Client: The target is a bacterial glutaredoxin family protein: MKSKVTIYSRHGCHLCDVMKDQVVQIQSDLQFTIEIIYIDKNIELEEKYGEQVPVIMIDGDIHDFFKLNETRFRKALTS

The starting antibody Fv, numbered sequentially along each chain, is: VH: QVQLVQSGAEVKKPGSSVKVSCKASGYTFTSRNINWVRQAPGQGLEWMGWINPDLGLTYYNPKFKGRVTITADKSTSTAYMELSSLRSEDTAVYYCARLSFYIGLAYWGQGTTVTVSS VL: DIVMTQSPDSLAVSLGERATINCRSSQSRVYSDGTNYLEWYQQKPGQPPKLLIYKVSNRYSGVPDRFSGSGSGTDFTLTISSLQAEDVAVYYCFHRYMQSYTFGGGTKVEIK

Predicted structure:
């Protein structure tokens, strides 16, 4: 069963773009699905994630935020 | 009736640690980040860091990185700030404050005076 | 890494006169929807800070209309149109953008 990777993001967010690009590049090597959730102008999502985007989750569990550690991310997806 | 109630004043020696508590009530504790701000006597406000109590994520002002630890206990709706390796310049009033992302820091604790003296 | 610089450090104003406090950021940082999370806080001796203005110009609930905020880019202003005795305080600007949360140094307002 493929892991589901979720990224909470904001439009115009440089760190968000960097993390999305990293995850797409890793997807060339590992099998998982990507869901991008934009928090822009959504009160509940902004209050929950607004101070910490980008936030990356694996199968609903928090994995990393702001920057992605590629080694740690690959290990989480292959264990 | 959002309320943030902080622990009482502390007197500490240099080199020790202090842990200040901030008990939240009147709202869902996990719905907002708690920020910590300090103010030395006669000085301005200085942002220290925040915690997301739902996700357990923290972020610190680089000035304090390595000495400050912010935690939260969901079961008691209480946030904590621990400052280690205390120096005399850490003498300050320490505040917790709840952030609403669109608004700002509208709700503050009463402050906790920490005095570091030899 | 945004530095917020307030001026003046202190200000003496006669009752009923206008007080003007300036805050300058080292960089212009706004969210992609145009929102600038620039706030003003009032602090009286022995009290925690109190939110006055958010998003540059919005008055927080219960704040008298003699307080107004303005500005854009890197330059922001808090104006008290007719100073009252209860307005004697220190005023701080505060800017939030991603990883950068910064208070200005504060401006003390006194009665002349």

Consultant: All structures and binding outcomes here are computed, not measured.

Client: Heavy Leu57 rests against target Gln52, Ile62 and Phe65. Does p.Leu57Gln damage the interface?

Consultant: Yes, predicted binding suffers, and no reliable pose emerges. A polar amide probably suits this largely hydrophobic patch less well than leucine.

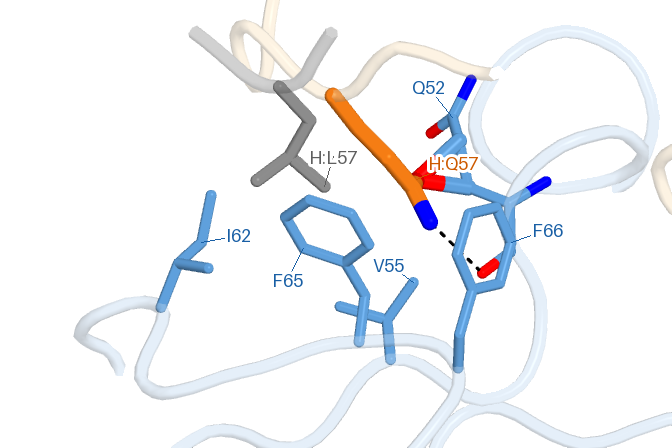
Heavy p.Leu57Gln near target Gln52, Ile62 and Phe65, with the old side chain gray, the new one orange and target residues blue. In every panel, a dashed line is a polar contact in that particular model; a bond that most other predictions lack is treated as absent in the text.

Client: Light Met98 contacts target Leu15. What do you predict for p.Met98Val?

Consultant: Probably stronger engagement, making this the best design so far. Valine only grazes target Leu15 and Phe66, while heavy Ser100 gains a hydrogen bond to target Glu47. The local contacts don't explain the gain.

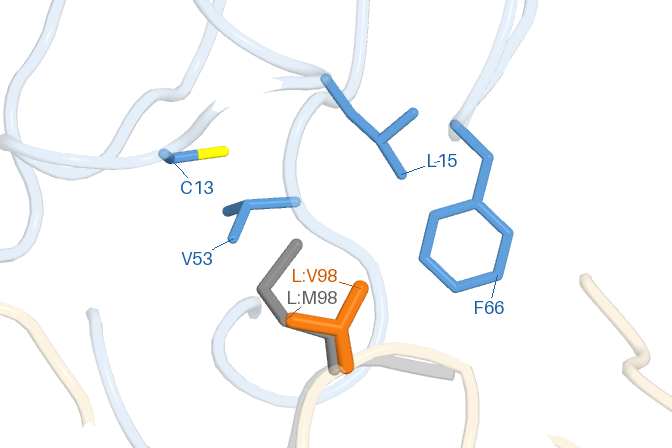
Light p.Met98Val near target Leu15 and Phe66.

Client: Heavy Tyr102 lies against target Ile43 and Glu46. Does p.Tyr102Leu enhance affinity over the best design so far?

Consultant: Yes, predicted affinity is enhanced, so it stays. Leucine keeps both contacts and adds packing and a backbone hydrogen bond with target Glu47. The smaller side chain may let the loop settle closer, although light Asp33 now approaches the similarly charged target Glu46.

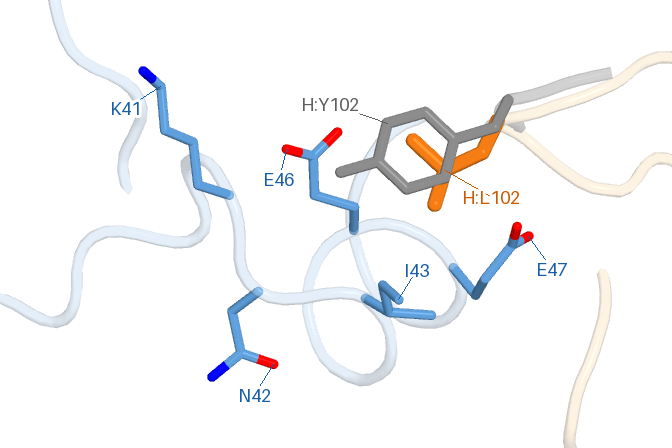
Heavy p.Tyr102Leu beside target Ile43, Glu46 and Glu47.

Client: Heavy Leu55 contacts target Tyr49, heavy Thr58 brushes target Phe65, and light Tyr31 leans on target Arg10. Is binding reinforced by heavy p.Leu55Met and p.Thr58Ser with light p.Tyr31Thr?

Consultant: No, it is predicted to be badly undermined. Methionine adds target Val55 and Ile62, and serine still brushes Phe65, but threonine has no lasting contact. Heavy Leu57 and Leu102 also lose some packing. Removing the ring from target Arg10 may be costly, but no substitution is isolated.

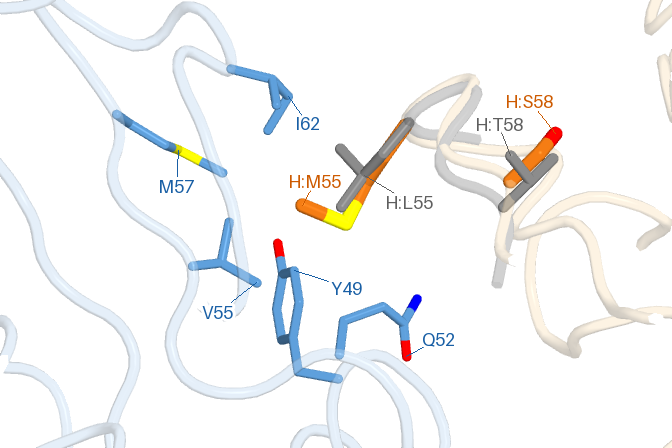
Heavy p.Leu55Met and p.Thr58Ser near target Tyr49, Val55 and Ile62.

Client: Heavy Leu99 sits against target Glu51. Does p.Leu99Phe harm the interface?

Consultant: Yes, modelled binding suffers greatly. Phenylalanine still touches Glu51, and heavy Trp50 gains a hydrogen bond to it, but heavy Asn33 loses its packing there and heavy Leu102 loses its backbone bond. The ring may crowd these particular neighbours.

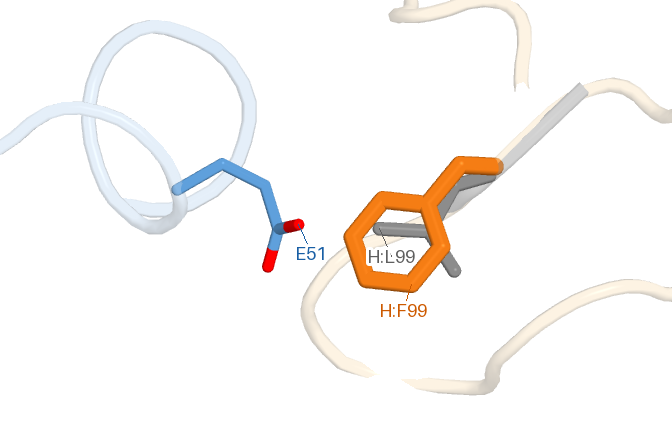
Heavy p.Leu99Phe beside target Glu51.

Client: Heavy Ser100 hydrogen-bonds to target Glu47. Predict the consequence of p.Ser100Lys.

Consultant: Probably far weaker engagement, with no dependable pose. Lysine complements glutamate in charge, but may be too long for a spot that serine fits.

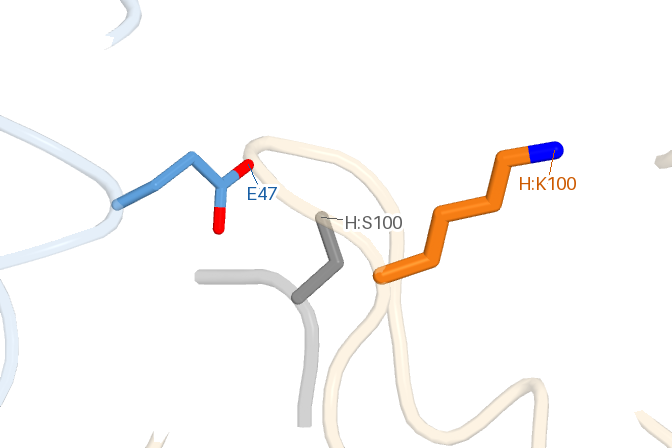
Heavy p.Ser100Lys near target Glu47, overlaid on the earlier design's pose.

Client: Light Tyr101 touches and hydrogen-bonds to target Glu51. Does p.Tyr101Lys improve affinity?

Consultant: Yes, computed affinity improves, and we keep it. Lysine preserves the packing and forms a salt bridge, probably a better match for the carboxylate than a neutral hydroxyl. Heavy Tyr59 gains packing with target Phe65 and light Val98 with Phe66, while light Asp33 is no longer close to target Glu46.

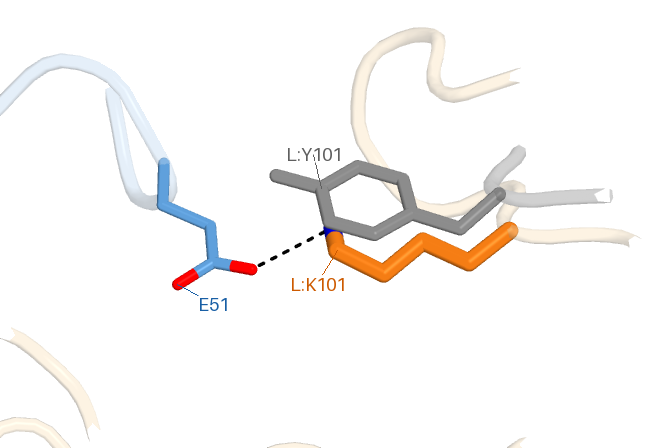
Light p.Tyr101Lys beside target Glu51.

Client: Heavy Asn33 hydrogen-bonds to target Glu51 and Gln52, heavy Leu99 contacts Glu51, and light Gln99 contacts target Phe66. Do heavy p.Asn33Ser and p.Leu99Phe with light p.Gln99Glu reinforce the interaction?

Consultant: Yes, likely reinforced in the prediction, and all three carry forward. Serine keeps the Glu51 bond, phenylalanine rests on Glu51, and glutamate touches target Leu15 as well as Phe66. Elsewhere, contacts are both gained and lost. Since p.Leu99Phe alone fared badly, context seems to matter: serine may make room for the ring, though light Lys101 is also new since then.

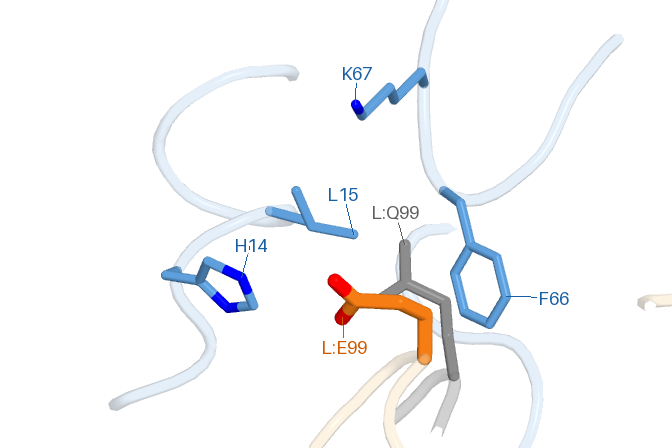
Light p.Gln99Glu near target Leu15 and Phe66.

Client: Heavy Ser33 now hydrogen-bonds to target Glu51. Would p.Ser33Glu damage the interface?

Consultant: Yes, binding is expected to suffer severely. Glutamate bonds to target Gln52 but puts a negative charge against Glu51, which loses its hydrogen bond from heavy Asn35. Repulsion is the likely cause.

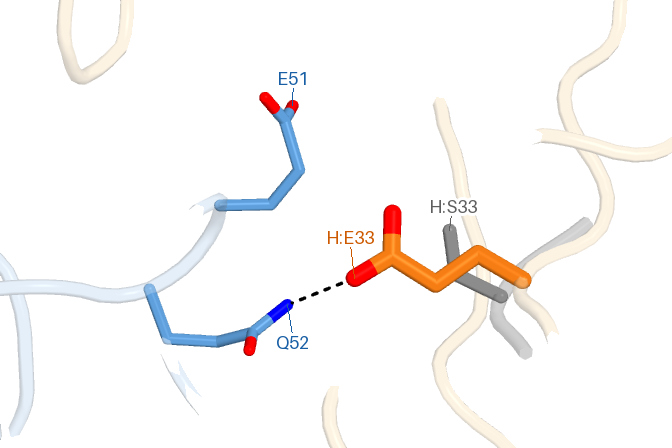
Heavy p.Ser33Glu beside target Glu51 and Gln52.

Client: Heavy Phe101 covers target Glu46, Glu47, Gly50 and Glu51, light Tyr37 bonds to target Arg10, and light Lys101 pairs with Glu51. What follows from heavy p.Phe101Arg with light p.Tyr37Asp and p.Lys101Leu?

Consultant: Probably much weaker engagement, and the model finds no convincing pose. Two contacting rings and a salt bridge are removed together, so the blame can't be apportioned.

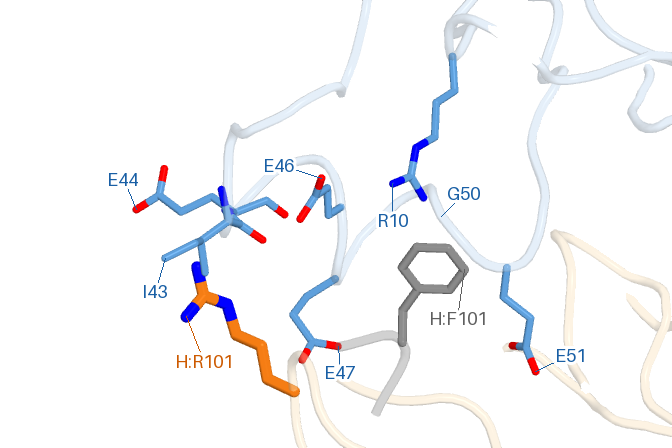
Heavy p.Phe101Arg near target Glu46, Glu47, Gly50 and Glu51, overlaid on the earlier design's pose.

Client: Heavy Arg32 forms a salt bridge with target Glu47, heavy Asn52 hydrogen-bonds to target Gln52, and heavy Phe99 contacts target Glu51. Do p.Arg32Pro, p.Asn52Phe and p.Phe99Leu together enhance affinity?

Consultant: No, predicted affinity is sharply diminished. Proline makes no stable contact, the new phenylalanine touches Glu51 and Gln52 without hydrogen bonding, and leucine still meets Glu51. Heavy Asn35 also loses its Glu51 bond. The missing polar interactions plausibly matter, though their separate effects are unknown.

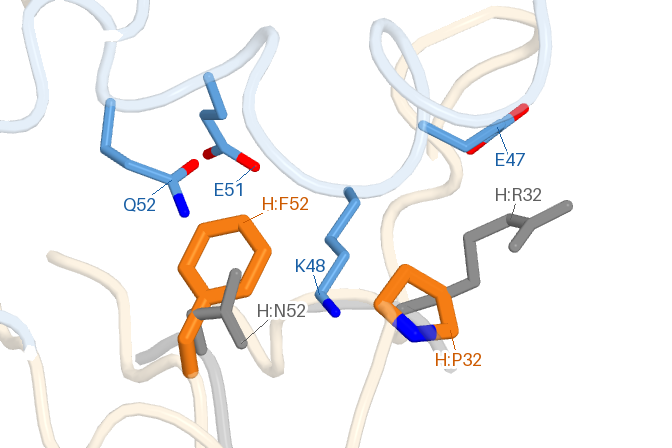
Heavy p.Asn52Phe and p.Arg32Pro near target Glu47, Glu51 and Gln52.

Client: Heavy Leu102 nestles against target Ile43, Glu46 and Glu47. Is the interaction reinforced by p.Leu102Ile?

Consultant: No, it is predicted to stay much as it is, so leucine remains. Isoleucine keeps only the Glu47 contact, suggesting that the other two are dispensable here.

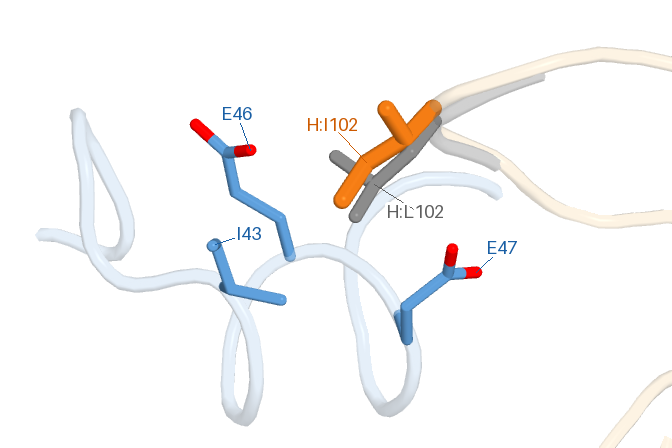
Heavy p.Leu102Ile near target Ile43, Glu46 and Glu47.

Client: Heavy Trp50 spans target Glu51, Gln52, Phe65 and Phe66. Does p.Trp50Arg hurt the interface?

Consultant: Yes, predicted binding suffers heavily, leaving no trustworthy pose. Despite the nearby acid, arginine probably cannot replace the broad ring surface against the two phenylalanines.

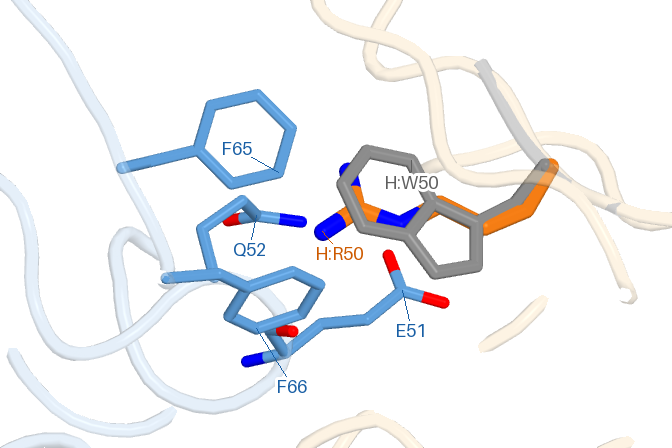
Heavy p.Trp50Arg near target Glu51, Gln52, Phe65 and Phe66, overlaid on the earlier design's pose.

Client: Light Ser32 touches target His11 and hydrogen-bonds to the backbone of His11 and Gly12. What do you expect from p.Ser32Asp?

Consultant: Probably no real change in engagement, so serine stays. Aspartate keeps both bonds and adds packing on Gly12. The His11 bond joins two backbones, which may help explain the tolerance.

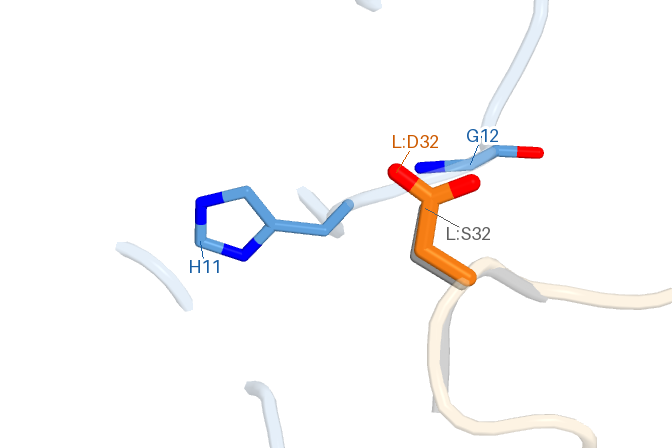
Light p.Ser32Asp beside target His11 and Gly12.

Client: Heavy Leu57 now contacts target Gln52 and Phe65. Does p.Leu57Gln enhance affinity in this background?

Consultant: No, modelled affinity is again diminished. Glutamine keeps only Phe65. Light Asp33 gains a contact with target Lys41, but heavy Asn52 and Leu55 lose packing on target Gln52, and Leu55 also leaves target Tyr49. Leucine may help seat the whole loop.

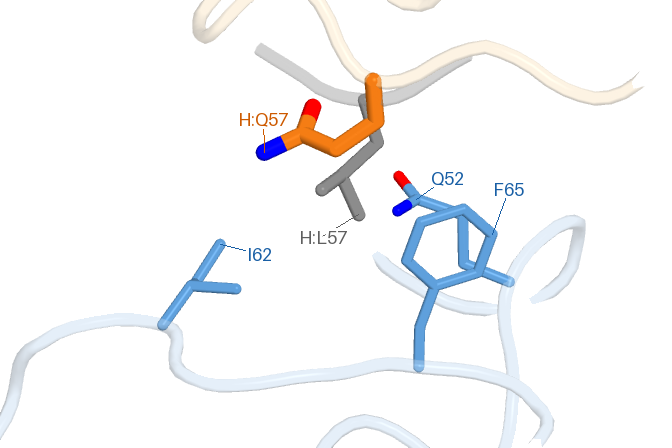
Heavy p.Leu57Gln near target Gln52, Ile62 and Phe65.

Client: Which design is best overall?

Consultant: The one carrying heavy p.Asn33Ser, p.Leu99Phe and p.Tyr102Leu with light p.Met98Val, p.Gln99Glu and p.Tyr101Lys. It is predicted to bind far better than the start, with a confidently modelled interface: VH: QVQLVQSGAEVKKPGSSVKVSCKASGYTFTSRSINWVRQAPGQGLEWMGWINPDLGLTYYNPKFKGRVTITADKSTSTAYMELSSLRSEDTAVYYCARFSFLIGLAYWGQGTTVTVSS VL: DIVMTQSPDSLAVSLGERATINCRSSQSRVYSDGTNYLEWYQQKPGQPPKLLIYKVSNRYSGVPDRFSGSGSGTDFTLTISSLQAEDVAVYYCFHRYVESKTFGGGTKVEIK

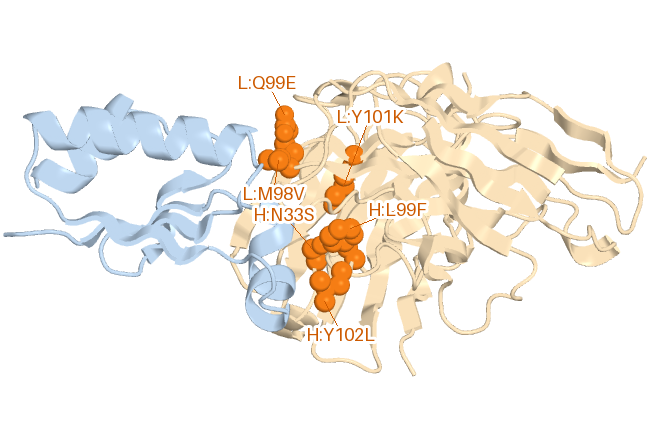
The final complex, with the target pale blue, the binder pale orange and side chains that differ from the start as orange spheres.

Client: What does this target want from a binder?

Consultant: The predictions favor well-placed partners for its acids. Target Glu51 takes lysine at light 101 and neutral hydrogen-bond donors at heavy 33 and 35. Target Glu47 takes heavy Arg32 and the small Ser100, with heavy Phe101 and an aliphatic residue at heavy 102 packed alongside.

Around target Gln52, Phe65 and Phe66, they favor tryptophan at heavy 50 and leucine at heavy 57, with valine at light 98 by target Leu15 and Phe66. Light Tyr31 and Tyr37 against target Arg10 look worth keeping, though neither is changed alone.

They disfavor an acid at heavy 33, glutamine at heavy 57, and lysine at heavy 100 or arginine at heavy 50, however inviting the nearby charge. Phenylalanine at heavy 99 is favored only in company with other substitutions.